# Designing a nanobody against a Clostridium HEPN domain protein

The target is a HEPN domain-containing protein from Clostridium, and the sequence used may cover just one of its domains.

Target sequence: MVSNMKNSIAEGCLNSCMEEINIIKKDIDNNKLARVNKFLIQYAIICASASIEVAVKTIISDQVQIGANENAKNYLNKAIRNNSMNPSYSKIQQLMNEINPKWKKDLLEQVRNHPNKDRITSSLDNIVKNRNGISHGRGANASIENVVQWLNDAINIVKIIDSVVDIDNN

Starting nanobody (VHH): QVQLVETGGGLVQAGGSLRLSCATSGFISNSLAMGWYRQAPGKERELVASIMRYGNTFYADSVKGRFTISRDNAKNTISLEMNSLKPDDTAVYYCNIIRIRRGYSTNWGQGTQVTVSS

Computed backbone of the complex, before any changes:
């Protein structure tokens, strides 16, 4: 279970996805030869990518909206929360830099200091790469165990984003 | 097991539109993930569109902006609205329930043929 995030909506989104992917893993483990398993793995990848995207956009949008009037909130919801984005590590950095370059700087510093920095960034990008492969009709080249590990790793980056995206961290 | 019946296919000229419908023998809800798949001759079956739990959607790049997936829980149906059809969209189209929480198994129906002439 994901815990200790400041943004409770993002935390709930990630926990809901983890629960669903663990159910998929149990279903696959109960019948490893089922032809449906490749489609369950595709769904798990899509869910992981979507949950990371929603969590990241929610963290950022909620902070940007602090103190905004209702008209500005309506625009920010359309521009960030409701706007589709590819949640790759580089695209997340780009979004954070466009809003506040210090947020990107702090993200990069904390990821660089993470004991598993290479794995957590690779895992995030593996989710996105496989989701893009599904979009291109190539299917997914992953096991359900890969997806579980990649999501757990990518959550470390989302937790860092949650910690550095702060009103006091102008 | 949930049975799935796809309808609405046919022959259409490029640029035309079709609406596919999928009737299920079990009830559906916003807590289920459902999808449309297609299989062209000589190719593997591929995911075209899905409607995930609580309404989030996914589309293959080849159909994004042209196809719309929706569901009607009261009628136990999911639909695929297909606009601006291209010859490359020619395939047998299948619906399925992607994830089943209570042990419903997924299985394939006969599908519905979509043929897009140039």
């Amino acid at each position: 279970m994901v815990s200790n995030m400041k943004n409770s909506i993002a935390e709930g989104c990630l926990n809901s996805c983890m629960e669903e992917i663990n159910i998929i893993k149990k279903d696959i483990d109960n019948n490893k030869l089922a032809r449906v398993n490749k489609f369950l793995i595709q769904y798990a990848i899509i869910c992981a990518s979507a949950s990371i995207e929603v969590a990241v956009k929610t963290i950022i949008s909620d902070q940007v909206q602090i103190g905004a009037n209702e008209n500005a909130k309506n625009y920010l919801n359309k521009a960030i929360r409701n706007n589709s984005m590819n949640p790759s590590y580089s695209k997340i950095q780009q979004l954070m830099n466009e809003i506040n370059p210090k947020w990107k700087k702090d993200l990069l510093e904390q990821v660089r200091n993470h004991p598993n920095k290479d794995r957590i960034t690779s895992s995030l990008d593996n989710i996105v790469k496989n989701r893009n492969g599904i979009s291109h009709g190539r299917g997914a080249n992953a096991s359900i165990e890969n997806v579980v590990q990649w999501l757990n790793d990518a959550i470390n980056i989302v937790k860092i984003i949650d910690s550095v995206v702060d009103i006091d961290n102008n | 097991q949930v049975q799935l019946v796809e309808t609405g296919g046919g022959l259409v000229q490029a640029g035309g539109s079709l609406r596919l419908s999928c009737a299920t023998s079990g009830f559906i809800s916003n807590s289920l993930a459902m999808g449309w798949y297609r299989q062209a001759p000589g190719k593997e079956r591929e995911l075209v569109a899905s409607i995930m739990r609580y309404g989030n959607t996914f589309y293959a790049d080849s159909v994004k902006g042209r196809f719309t997936i929706s569901r009607d829980n009261a009628k136990n149906t999911i639909s695929l609205e297909m606009n601006s059809l291209k010859p490359d969209d020619t395939a047998v189209y299948y619906c399925n329930i992607i994830r089943i929480r209570r042990g419903y198994s997924t299985n394939w129906g006969q599908g519905t043929q979509v043929t897009v002439s140039s």

The site was mostly helical. It combined an acidic stretch (E19, E20, D27), a largely hydrophobic face (I23, I24, V36, F39, L40, Y43, I46) and a segment from R131 to H136. Both chains are numbered sequentially, without an antibody numbering scheme. All structures and outcomes here were computed, not measured, so real binding could differ.

In the starting model, the nanobody's A33, M52 and I98 surrounded target Y43, while its framework residues Y37 and W108 lay against F39. Nanobody R53 formed a salt bridge with E20, F58 rested on I46, R131, I134 and S135, and D61 hydrogen-bonded to S135 and H136.

A script chose the mutations, applying each set to the best design so far. Mutated positions always belong to the nanobody, and their contact partners to the target.

## Step 1: R53E, F58S and R99K

R53E, F58S and R99K together were predicted to be very harmful. No reliable pose emerged, so explanations rest on the starting contacts. Glutamate at CDR2 position 53 would face E20 with a like charge, and serine is too small to replace the F58 ring. R99, in CDR3, had only grazed L40.

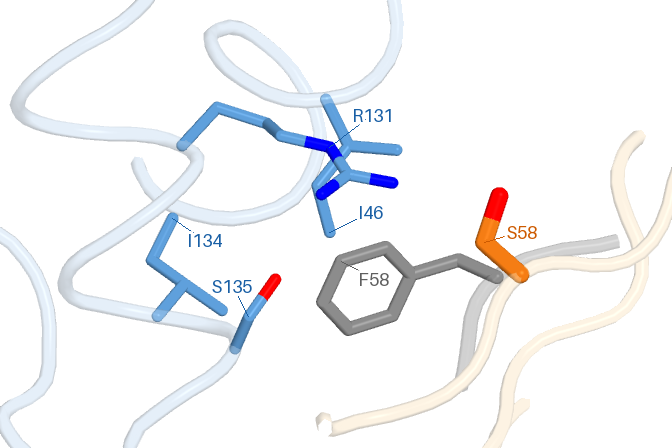
F58S, overlaid on the earlier pose, with target I46, R131, I134 and S135; close-ups show the old side chain in gray, the new in orange and the target in blue. Each close-up shows one of several predicted models, with close polar atoms joined by dashes; some don't hold up in repeat predictions, and the text doesn't count them.

## Step 2: F58Y and R99K

With F58Y and R99K, computed binding fell sharply. Both are conservative, yet the nanobody could not be placed with confidence. The added hydroxyl may have been awkward near I46 and I134, but the old contacts do not explain so large a loss.

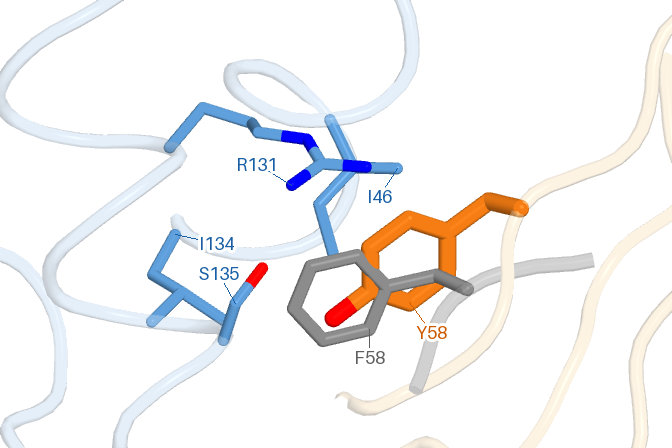
F58Y beside target I46, R131, I134 and S135.

## Step 3: F58I and I100T

F58I and I100T made the modelled interaction much weaker, leaving the pose uncertain. Isoleucine is hydrophobic but branched, and may not cover the patch as a flat ring does. I100, in CDR3, had made only marginal contact with D27.

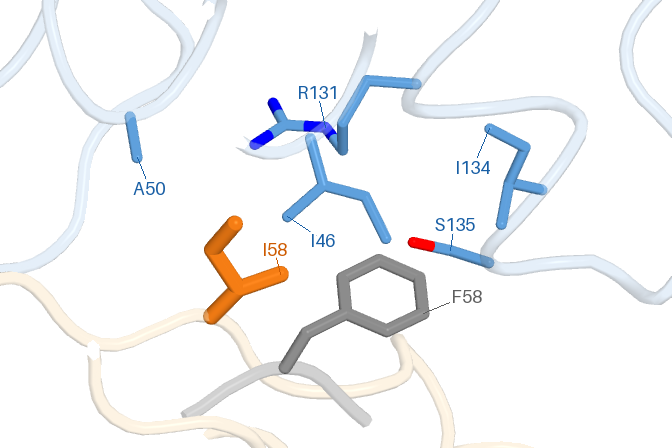
F58I near target I46, A50, R131, I134 and S135.

## Step 4: R53G, F58I and T106V

Computed binding went down with R53G, F58I and T106V, and no dependable pose was found. Glycine removed the charge that paired with E20, and the ring at 58 was gone again. Valine in CDR3 should suit V36, which T106 had touched, but any benefit was hidden.

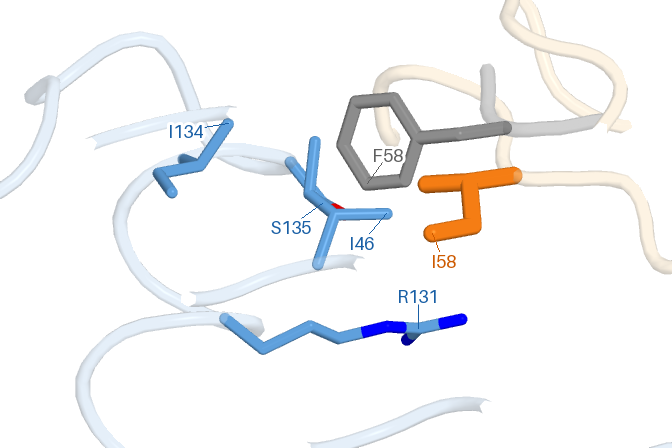
F58I with target I46, R131, I134 and S135.

## Step 5: F58H, I98V and T106A

The combination of F58H, I98V and T106A was predicted to do serious harm. Its placement was unresolved. Histidine is more polar than phenylalanine, and the shorter CDR3 side chains probably offered less surface to Y43 and V36.

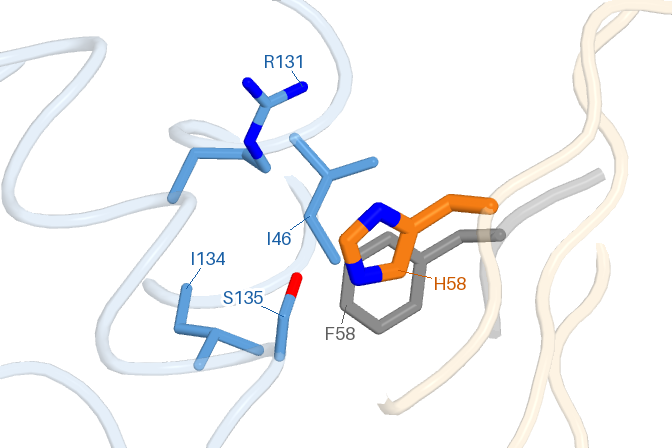
F58H facing target I46, R131, I134 and S135.

## Step 6: A33V and R99G

After A33V and R99G, the modelled interaction was weaker and had no settled geometry. A33, in CDR1, had sat against Y43, where valine may have been too bulky. Glycine could also have loosened CDR3.

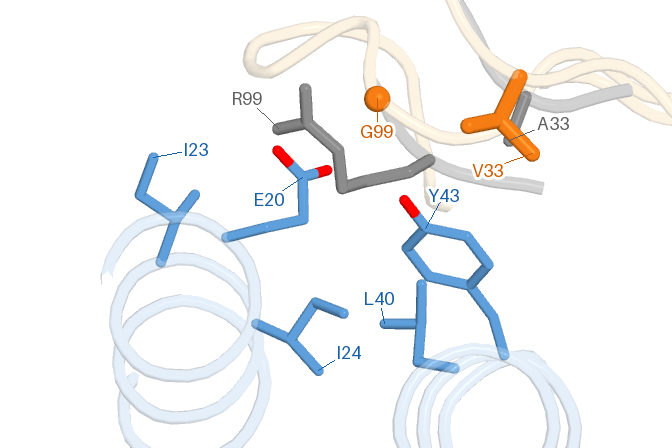
R99G and A33V with target E20, I23, I24, L40 and Y43.

## Step 7: M52A, R99D and I100R

M52A, R99D and I100R sent computed binding far down, with no trustworthy pose. Alanine removed most of the CDR2 side chain that had covered Y43 and I46, plausibly leaving a gap. The other mutations moved a positive charge along CDR3 and added a negative one near an acidic surface.

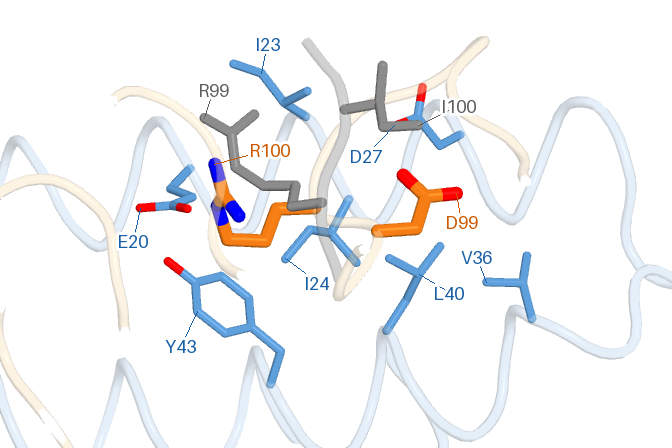
I100R and R99D, overlaid on the earlier pose, near target E20, I23, I24, D27, L40 and Y43.

## Step 8: F58Y, R101K and T106L

F58Y, R101K and T106L were predicted to be harmful. This variant did keep a pose. Y58 stayed on I46 and R131 and hydrogen-bonded to S135, but no longer packed against I134. In CDR3, K101 lost the faint contact R101 had with I23, L106 reached F39 as well as V36, and Y104 settled on I23 and I24. The added contacts did not yield a better design, perhaps because the fit at 58 mattered more.

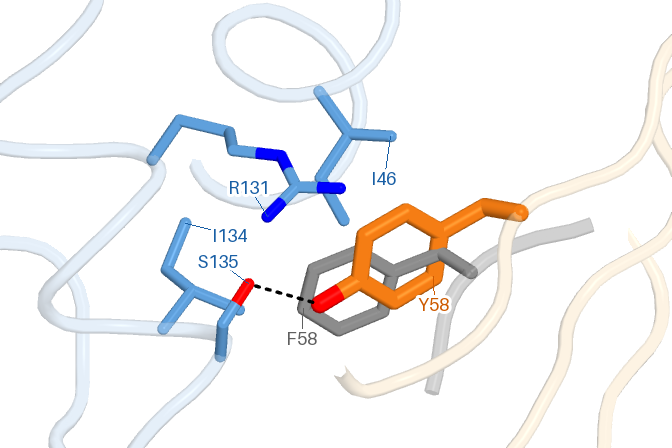
F58Y against target I46, R131, I134 and S135.

## Step 9: A33K, R99M and R101W

The modelled interaction weakened greatly with A33K, R99M and R101W. The pose was unreliable, but a long, charged lysine seems ill suited to alanine's place against Y43. The two arginines had hardly touched the target, though removing them reduced the positive charge near its acidic stretch.

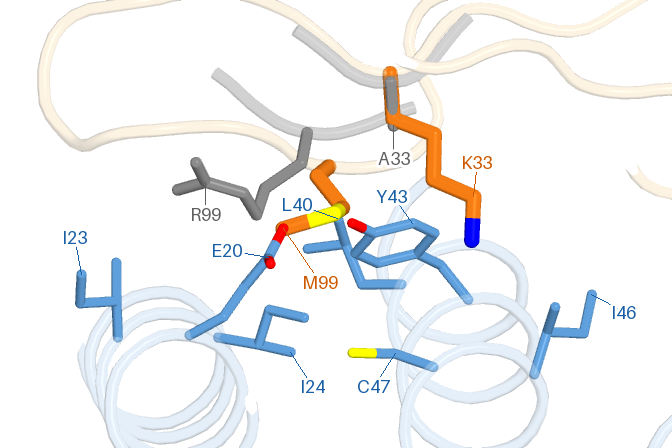
R99M and A33K, overlaid on the earlier pose, near target E20, I23, L40, Y43 and I46.

## Step 10: R53Y and I98A

R53Y and I98A produced a large drop in computed binding, and no clear binding mode. Tyrosine cannot form the salt bridge with E20, and alanine is unlikely to cover Y43 as isoleucine had. Either loss could have been responsible.

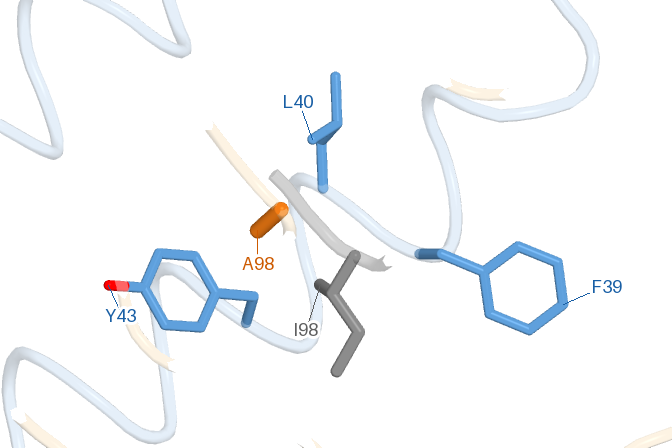
I98A near target F39, L40 and Y43.

## Step 11: F58Q and T106I

F58Q and T106I weakened the modelled interaction and left its geometry in doubt. Glutamine put a flexible, polar group where a ring had met I46 and I134. That seems a likelier cause than a hydrophobic isoleucine beside V36.

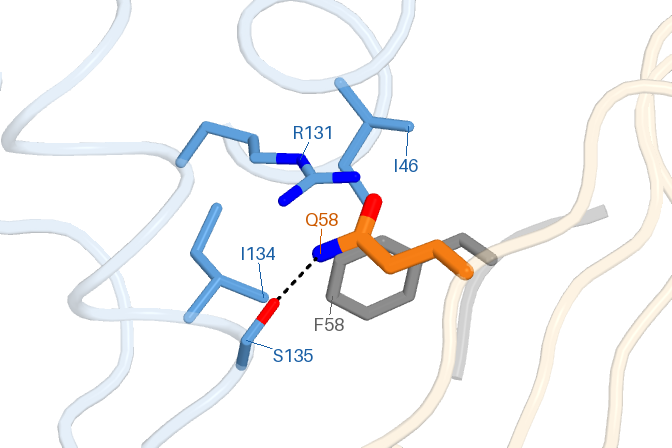
F58Q beside target I46, R131, I134 and S135.

## Step 12: F58Y, R101L and T106N

Together, F58Y, R101L and T106N were predicted to be strongly harmful. The nanobody had no convincing placement. Besides the hydroxyl at 58, it had lost a positive charge near I23 and carried a polar amide where threonine had met V36.

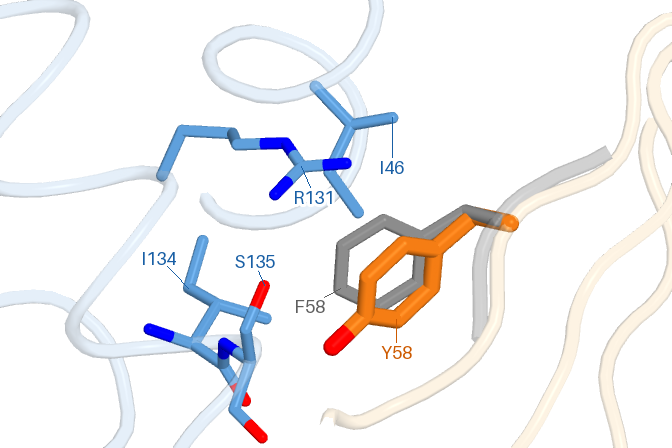
F58Y, overlaid on the earlier pose, with target I46, R131, I134 and S135.

## Step 13: F58Y and T106D

Computed binding dropped steeply with F58Y and T106D, again without a secure pose. A carboxylate is a poor partner for V36. Tyrosine at 58 had now appeared in several weaker variants, though never alone.

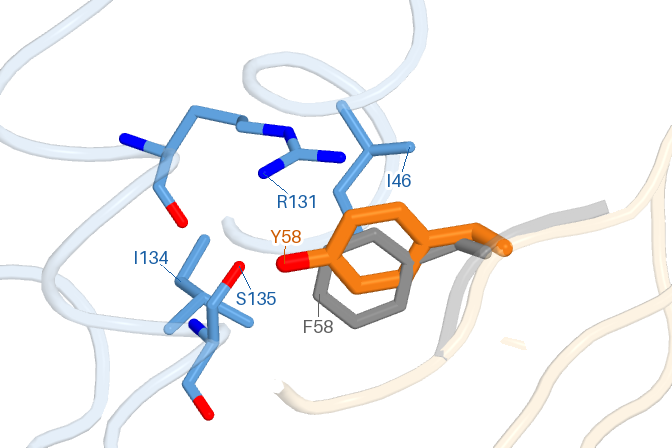
F58Y, overlaid on the earlier pose, among target I46, R131, I134 and S135.

## Step 14: F58D, I98S and T106N

F58D, I98S and T106N left the modelled interaction far weaker and the pose undetermined. Each put a polar or charged group where there had been packing, on I46 and I134, Y43, and V36 respectively. Any attraction between D58 and R131 apparently did not compensate.

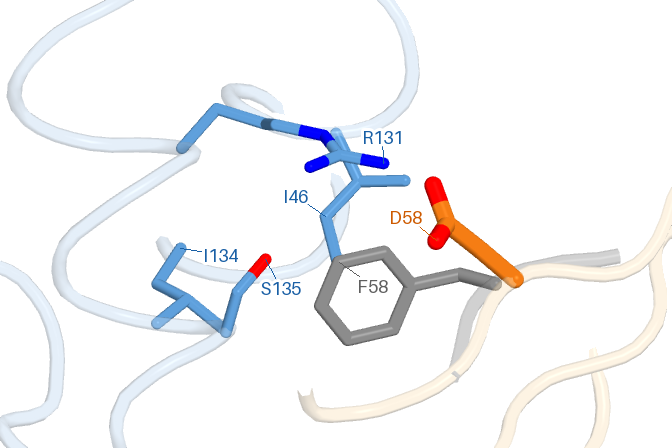
F58D near target I46, R131, I134 and S135.

## Step 15: M52L, I98L and I100R

M52L, I98L and I100R were predicted to be very helpful, and all were carried forward. L52 preserved the packing on Y43 and I46, while L98 kept Y43 and added L40. R100 lay against I23, whereas isoleucine had only brushed D27. Elsewhere, nanobody Y37 hydrogen-bonded to Q42 and Y104 met I23 and I24, although R53 lost its packing on E20.

Leucine may have fitted the hydrophobic face better, and arginine suits the acidic surroundings. No mutation can take sole credit: I100R had also been part of the much weaker variant in step 7.

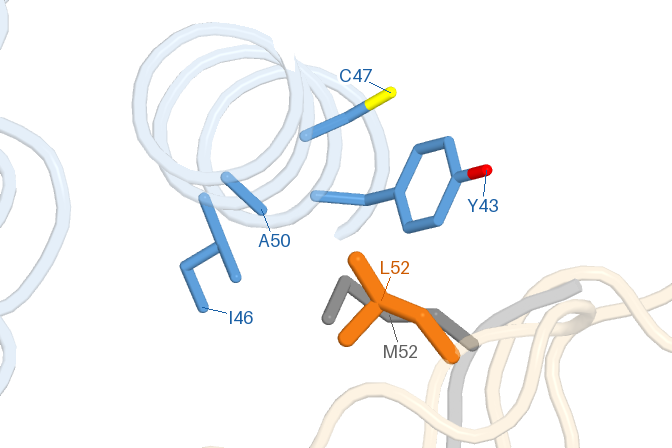
M52L with target Y43, I46, C47 and A50.

## Step 16: Y54T and L98Y

With Y54T and L98Y, computed binding went up, and this became the best design so far. In CDR2, Y54 had only skimmed S16, and threonine made no lasting contact. Y98 left Y43, kept L40, and extended to I24 and D27, hydrogen-bonding to the latter. A ring with a polar tip suits this boundary between hydrophobic and acidic surface, which may explain the gain, though it was not tested alone.

Other nanobody residues shifted too. L32 moved from Y43 to I23, L52 lost Y43, Y37 switched its hydrogen bond from Q42 to Y43, and E44 formed a salt bridge with K38.

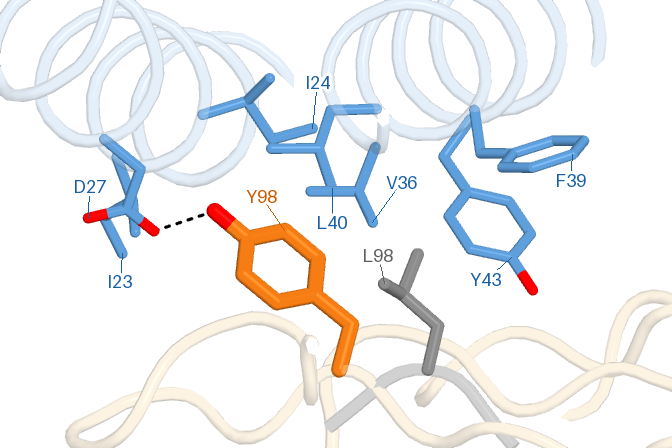
L98Y among target I23, I24, D27, L40 and Y43.

## Step 17: A33P, R99D and T106E

A33P, R99D and T106E made the modelled interaction weaker and were not kept. P33 retained little of alanine's contact with Y43, and E106 came away from V36. Position 99 had no stable contact before or after. The nanobody also lost the packing of L32 on I23, the hydrogen bond from R53 to S16, and the salt bridge from R100 to E19. Proline may have distorted CDR1, and the added negative charge may have disfavored CDR3's approach to the acidic stretch.

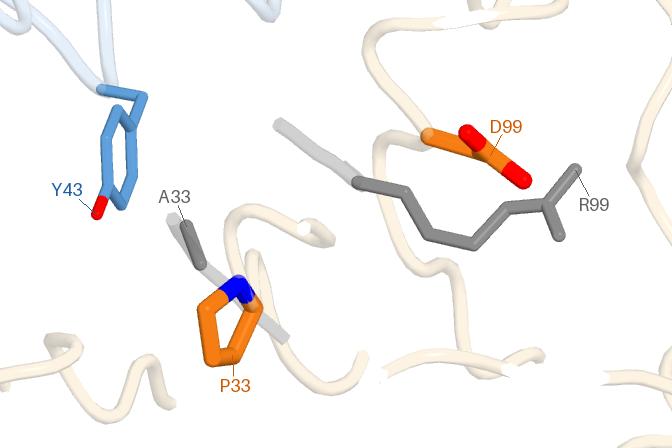
A33P and R99D with target Y43.

## The final design

The best design overall came from step 16 and carried M52L, Y54T, I98Y and I100R relative to the start. Its computed binding was far better than the starting design's, and its interface was predicted with confidence.

Final sequence: QVQLVETGGGLVQAGGSLRLSCATSGFISNSLAMGWYRQAPGKERELVASILRTGNTFYADSVKGRFTISRDNAKNTISLEMNSLKPDDTAVYYCNIYRRRRGYSTNWGQGTQVTVSS

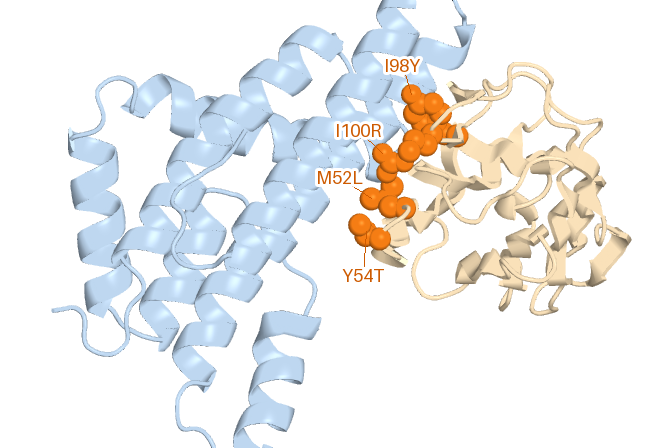
The final complex, with the target in pale blue, the nanobody in pale orange and the changed side chains as orange spheres.

## What this target wants

The predictions favor positive charge opposite the acidic stretch, with nanobody R53 pairing with E20, and R100 with E19 and E20. On the hydrophobic face, they favor a small A33 against Y43, leucine at 52 against I46 and C47, and tyrosine at 98 spanning I24, L40 and D27. Nanobody Y37 and W108 covered F39, Y104 lay on V36, L40 and Y43, and T106 touched V36. At the far segment, the models favor keeping F58, with the unmutated D61 supplying hydrogen bonds to S135 and H136.

The changes to avoid are replacing F58 or R53, enlarging A33, shrinking 52 or 98, and putting acidic residues at 99 or 106. Each accompanied weaker predicted binding, but always alongside other mutations, so the individual attributions remain inferences.